The target is a bacterial DUF3224 domain-containing protein, possibly one domain of it.

Target sequence: MHASGTFDVKLAPQPPAPGTEPAGLGRLSIDKRFHGDLEATSLGEMLSAGTEVPGSAGYVAIERVTGTLHGREGSFVLMHYGLMERGTPGLRVSVVPDSGTGALEGIRGELTILIEQGRHEYGFEYELP

Starting minibinder: MKEKFFKRALEEAKKRGKLPMIGILPITYWVQGLDLETEEEIKEFIEEILKAYEEAMKKYKNQ

The two are predicted to dock like this:
């Protein structure tokens, strides 16, 4: 099954976990609003790391999406694995197994993101039992 | 434009001695899908994120 639409996203810097300051990692909160086939909001956290090479960095993130997907009400968790190599991005976003609730119980899927002119578009290939 | 942002962001993070910003700036640029075209836009974004970081760190110190 395929769902598509847009989303708004805000990242906000957060204090590091106590005792982790020497590692120099970035910690951010995630707040999204999804529109289209997915009508939902999400809250999450991100850890980031940069390098001495411009445009080379990485992040991991986890966010819970709550709302409706093709009229099915529930929630699920997305996990991000993102790398940038000298400005070239690579991203994988997957549903955490068994994270679905309500009418979305048993959901599996992979989400793609396309960013054009400040607009965030998503494609979501998903399955239900 | 992307290269210009990444170079400037790294320079600013190092200049201010804020190691977490080395990653925060390029990742936030990427994830929020910014279309920054001018030096002023790049500067404004960097200052916005640095300000948010400083506010977060003040909250941490006051706990």
């Amino acid at each position: 099954m395929h769902a598509s639409g847009t989303f708004d996203v805000k990242l906000a810097p957060q204090p590091p976990a106590p005792g982790t300051e020497p590692a120099g990692l970035g910690r951010l909160s995630i707040d999204k609003r999804f529109h289209g086939d997915l009508e939902a909001t999400s809250l999450g956290e991100m850890l980031s790391a940069g390098t001495e090479v411009p445009g080379s960095a990485g992040y991991v993130a986890i966010e819970r999406v709550t709302g409706t997907l093709h009229g099915r009400e529930g929630s699920f968790v997305l996990m991000h694995y993102g790398l940038m190599e000298r400005g070239t991005p690579g991203l994988r976003v997957s549903v955490v197994p068994d994270s679905g609730t309500g009418a979305l119980e048993g959901i599996r899927g992979e989400l793609t993101i396309l960013i054009e002119q400040g607009r965030h578009e998503y494609g979501f290939e998903y399955e239900l039992p | 434009m992307k290269e210009k942002f990444f170079k400037r962001a790294l320079e600013e993070a190092k200049k201010r001695g804020k190691l977490p910003m080395i990653g925060i700036l390029p990742i936030t640029y990427w994830v929020q899908g910014l279309d920054l075209e001018t030096e002023e836009e790049i500067k404004e974004f960097i200052e916005e994120i640095l300000k948010a970081y400083e506010e977060a760190m003040k909250k941490y110190k006051n706990q």

Every structure here is computed, and every outcome comes from comparing predicted interfaces, not from measurement.

We begin with two replacements in the binder, L19R and L36F. Predicted binding is greatly impaired. In the parent, our best design so far, L19 rests against target G24, while L36 sits in a loop with no consistent contact. The new design cannot be placed reliably on the target, and these sparse contacts do not tell us why.

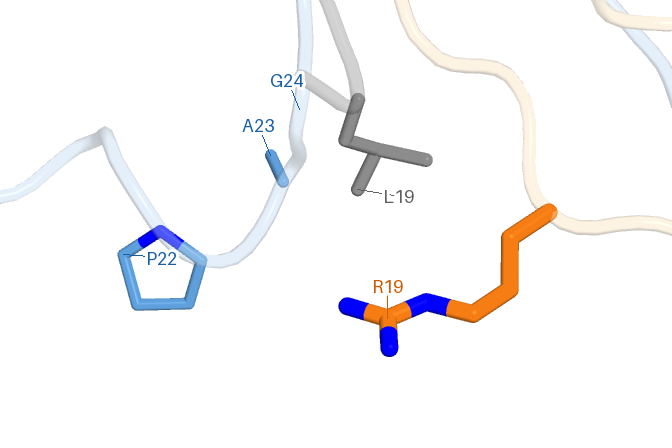
L19R is overlaid on the parent's pose near target P22, A23 and G24, with the old side chain gray, the new one orange and the target blue. Each close-up shows one of several predicted models, with close polar atoms joined by dashes; only those that persist from model to model count as bonds in the text.

Grafting T28S and A56V onto the parent is predicted to loosen its grip drastically. Binder T28, in the second helix, lies against target L11, and A56, in the third, meets target Q14. One side chain loses a methyl group and the other gains two. Modest as that sounds, no trustworthy complex emerges, and the cause is unclear.

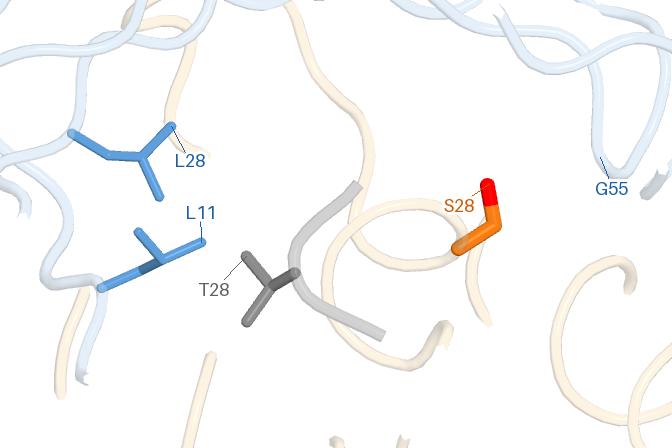
T28S is overlaid on the parent's pose beside target L11, L28 and G55.

Next come L10Y, P20L, P26F and W30K, and modelled binding deteriorates sharply. We have no dependable structure, so consider what is removed. Binder L10 touches target E52 and P54, P20 covers G24 and L25, and P26 grazes A57 and M84. Binder W30 nestles among target Y59, G82, L83, M84, P89, G90 and L91. Putting a charge in that largely nonpolar pocket is a plausible cause, though the other replacements may contribute.

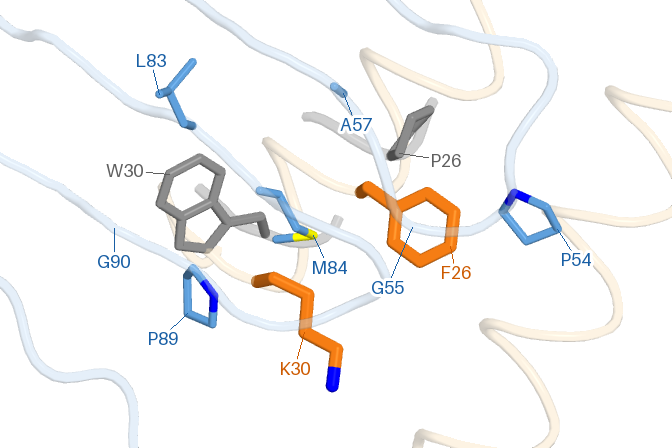
W30K and P26F are shown with target P54, G55, A57, L83, M84, P89 and G90.

The design with L10N, L19R, P26A and Q32L is predicted to bind more strongly. Binder N10 keeps target P54 and adds hydrogen bonds to the backbone of T51 and E52, a good use for an amide. Binder L32 gives up glutamine's hydrogen bonds to target L11 and H120 and lies against the hydrophobic V9 and L11. R19 and A26 keep much the same contacts as before, so R19 is evidently acceptable in this company. We cannot divide the credit, and all four replacements enter the new parent.

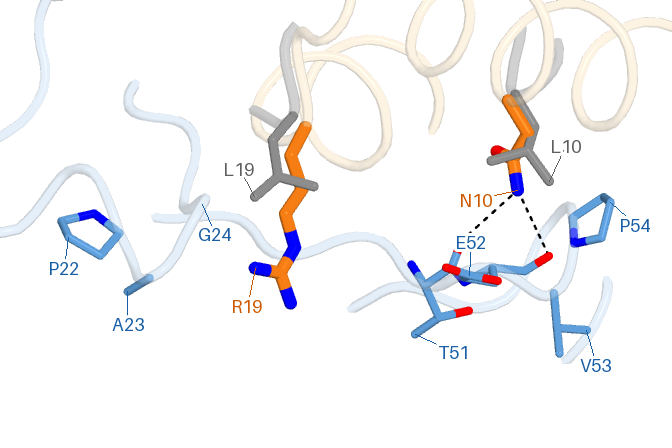
L10N and L19R are shown with target P22 to G24 and T51 to P54.

Under F6T and A26Y, computed binding is impaired. Binder F6, in the first helix, spans target P54, G55, M84 and G87, but threonine reaches only P54 and G55. Binder Y26 gains a hydrogen bond to the target's G55 backbone and lies along G55 to A57, while neighboring I27 loses target A57 and G58. The additions apparently fail to repay the losses, and we keep the parent.

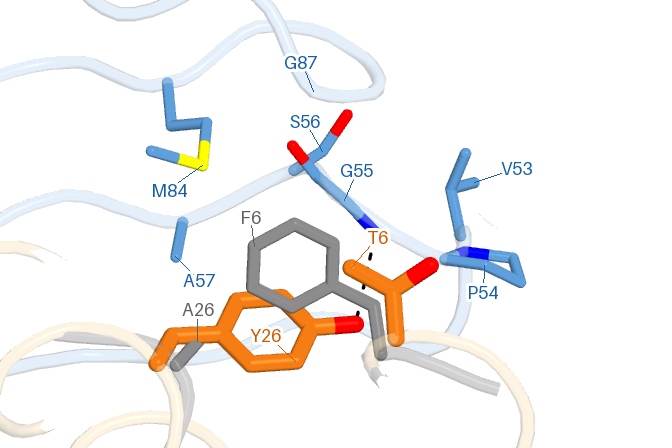
F6T and A26Y are shown with target V53 to A57, M84 and G87.

Introducing I22K, I24Y and G33T is expected to weaken the parent's hold severely. Binder I22 sits on target G50, I24 rests on G26 and L28, and the loop residue G33 makes a backbone hydrogen bond with target G118. The prediction settles on no credible arrangement. Added charge, added bulk or a less flexible loop could each be responsible.

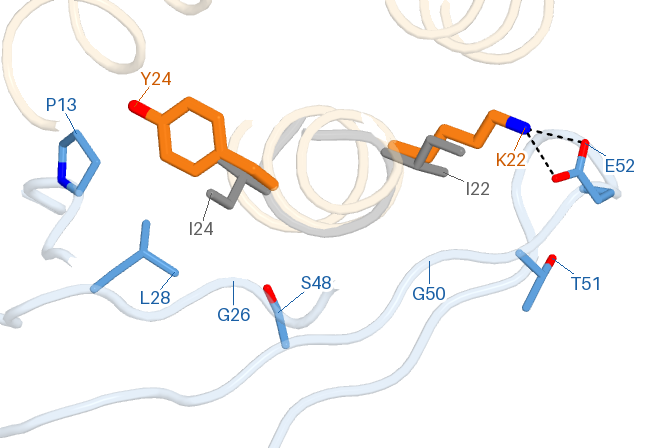
I24Y and I22K are shown with target P13, G26, L28, S48 and G50 to E52.

For T28S, L36F and L50F, predicted binding improves. Binder S28 only brushes target L11 and L28, neither phenylalanine makes a lasting contact, and binder K2 gains a hydrogen bond to the backbone of target G87. The contacts explain little, although the phenylalanines might act through the binder's own fold. Notice that T28S and L36F each appeared earlier in a design that fared badly, so context matters. This becomes the parent.

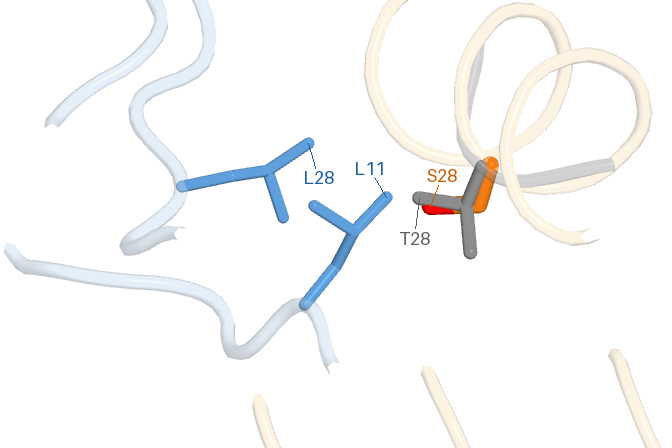
T28S is shown beside target L11 and L28.

The I24M and L32I design probably binds less strongly, according to the prediction. Binder M24 keeps target G26 and L28 and even reaches P13. Binder I32, however, loses leucine's contact with target V9 and L11, making a backbone hydrogen bond to H120 instead. Its neighbor V31 trades target Y59 for V9. Both replacements are hydrophobic, so shape may be what counts here. The parent stays.

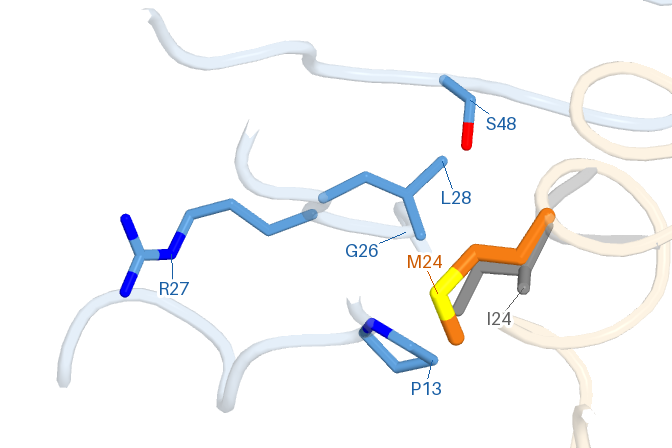
I24M is shown with target P13, G26, R27, L28 and S48.

With K18E and A56V, binding to the target is predicted to improve. Binder position 18, in a loop, stays clear of the interface. V56 meets target Q14 and P15 as alanine did, perhaps more snugly, and binder Y60 gains target P16, while I27 loses G58. A closer fit to this proline-rich stretch is plausible, but A56V fared badly alongside T28S on the starting binder, so it guarantees nothing alone. We carry both replacements forward.

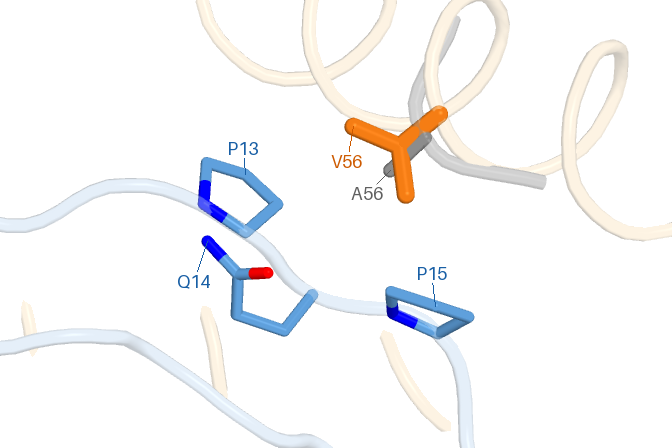
A56V is shown beside target P13, Q14 and P15.

Adding F6V, D35T and V56I loosens the modelled grip considerably. Like threonine before it, valine at binder position 6 falls short of target M84 and G87, and N10 loses its hydrogen bond to target E52. Binder T35 drops a faint contact with target Q117, while I56 adds P13. The recurring loss at position 6 suggests that a small side chain cannot bridge this patch.

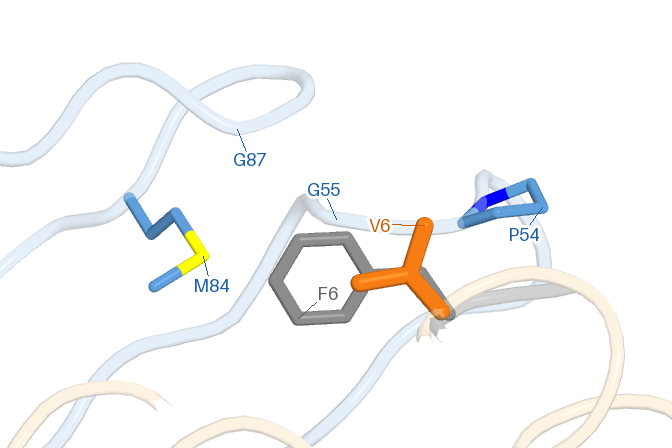
F6V is shown with target P54, G55, M84 and G87.

Now take F6M, W30E and Y53N: relative to the parent, predicted binding falls steeply. Binder M6 keeps all of phenylalanine's partners except target G87, and N53 still meets target P13. The striking change is at binder position 30, where glutamate retains only target M84 and P89. A short, charged side chain is a poor substitute for an indole ring in this pocket, which likely explains much of the drop.

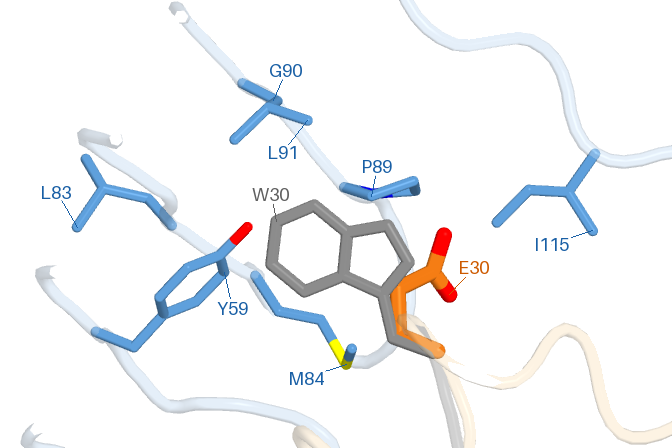
W30E is shown with target Y59, L83, M84, P89, G90, L91 and I115.

The design carrying F6Y, A26G and I27E is expected to bind far less strongly. Its placement is too uncertain to interpret. In the parent, binder I27 sits against target M46, A57 and Y59, where a carboxylate would probably pay dearly for shedding water. Glycine could also destabilize the second helix, and tyrosine's hydroxyl might crowd the site that F6 occupies.

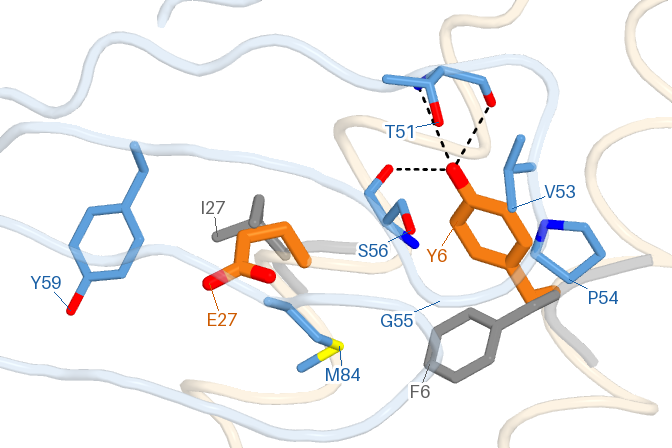
I27E and F6Y are shown with target T51, V53 to S56, Y59 and M84.

Under I22V, I27L and I49L, predicted binding is roughly preserved. Binder V22 still covers target G50. L27 keeps target M46 and Y59 and exchanges A57 for S48, while L49 settles closer to target P13 and binder V31 loses Y59. These positions seem to tolerate similar aliphatic side chains, but with no clear gain the parent stands.

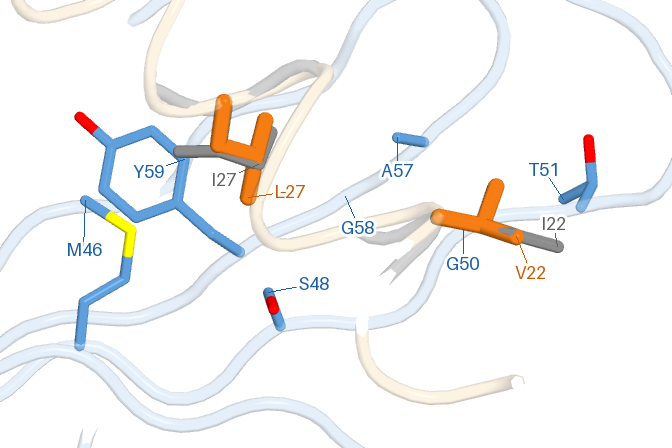
I27L and I22V are shown with target M46, S48, G50, T51 and A57 to Y59.

Placing G23Y, A26R, V31I and I49W on the parent greatly weakens its computed hold. Locally, contacts grow: binder Y23 lies against target G24, A49 and G50, I31 adds M46, and W49 reaches L11, P13 and L28. R26 merely skims target T51. But in the first helix, K2 loses its hydrogen bond to target G87, and F6 loses P54 and G55. The extra bulk may be levering that helix away.

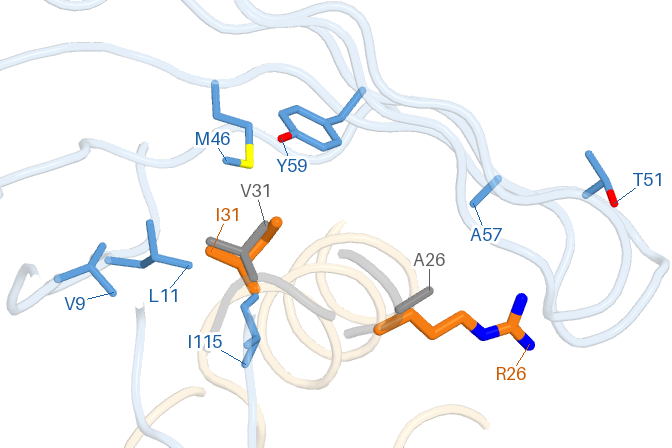
V31I and A26R are shown with target V9, L11, M46, T51, A57, Y59 and I115.

For I27Q and D35E, modelled binding deteriorates markedly. Binder Q27 contacts target M46, S48 and Y59, just as leucine did, and adds a hydrogen bond to the G58 backbone. Binder E35 stays at the margin, near target Q117 and G118. Since leucine was tolerated with the same neighbors, the likely problem is burying a polar amide, even one that finds a partner.

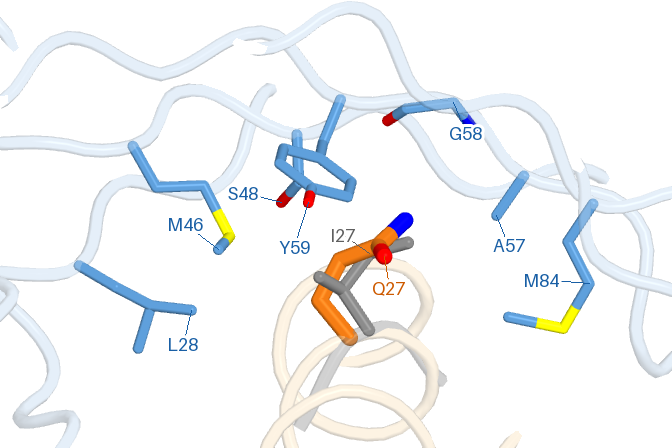
I27Q is shown with target L28, M46, S48, A57 to Y59 and M84.

The K2F, I24V and L32R design is predicted to bind much less strongly. Binder F2 stays beside target G87 but loses the hydrogen bond, and V24 keeps target G26 and L28. Binder R32 abandons target V9 and L11 for glancing contacts with I115, G118 and H120, while V31 again trades Y59 for V9. That echoes L32I and suggests that leucine helps seat this end of the helix. The parent is retained.

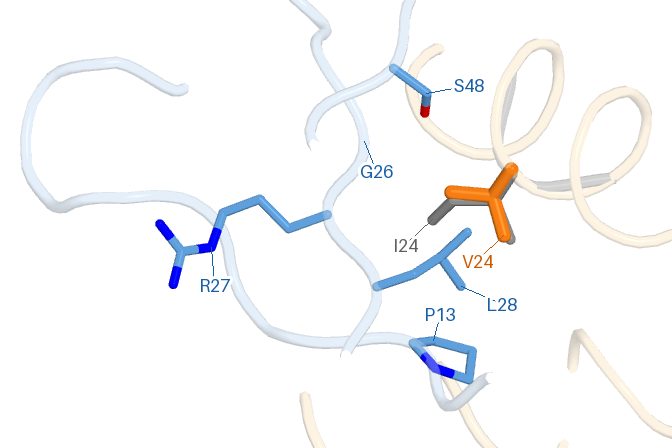
I24V is shown with target P13, G26, R27, L28 and S48.

The best design overall is therefore the one reached with K18E and A56V, which also carries L10N, L19R, P26A, T28S, Q32L, L36F and L50F. Its modelled interface is confident, and its predicted binding is far better than the starting binder's.

Final sequence: MKEKFFKRANEEAKKRGERPMIGILAISYWVLGLDFETEEEIKEFIEEIFKAYEEVMKKYKNQ

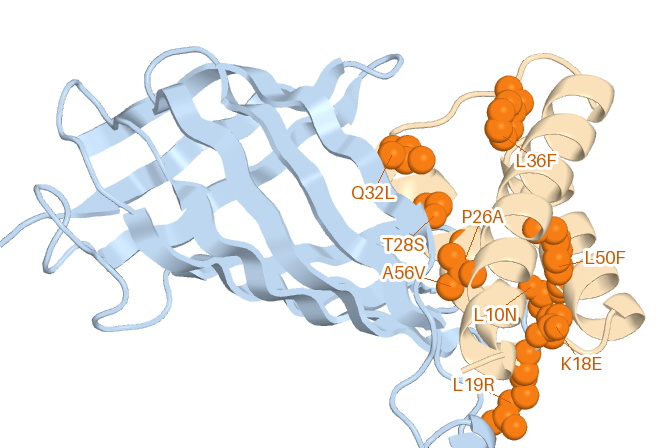
The final complex has the target in pale blue, the binder in pale orange and the side chains that differ from the start as orange spheres.

So what does this target want? The predictions favor a hydrophobic second helix, with binder W30 in the pocket around target Y59, M84 and L91, and isoleucine or leucine at binder position 27 against target M46 and Y59. They favor binder L32 on target V9 and L11, supported by aliphatic side chains at 22, 24 and 31. In the first helix, they favor F6 bridging target P54 and M84, with K2 and N10 hydrogen bonding to the target's backbone. In the third, binder Y53, V56, M57 and Y60 follow target P13 to P16.

The predictions argue against polar or charged side chains at binder positions 27 and 30, a smaller one at 6, and added bulk around 23 and 26. Because every replacement came with others, these preferences remain inferences, and a new contact appears to be worth little if it costs one of these anchors.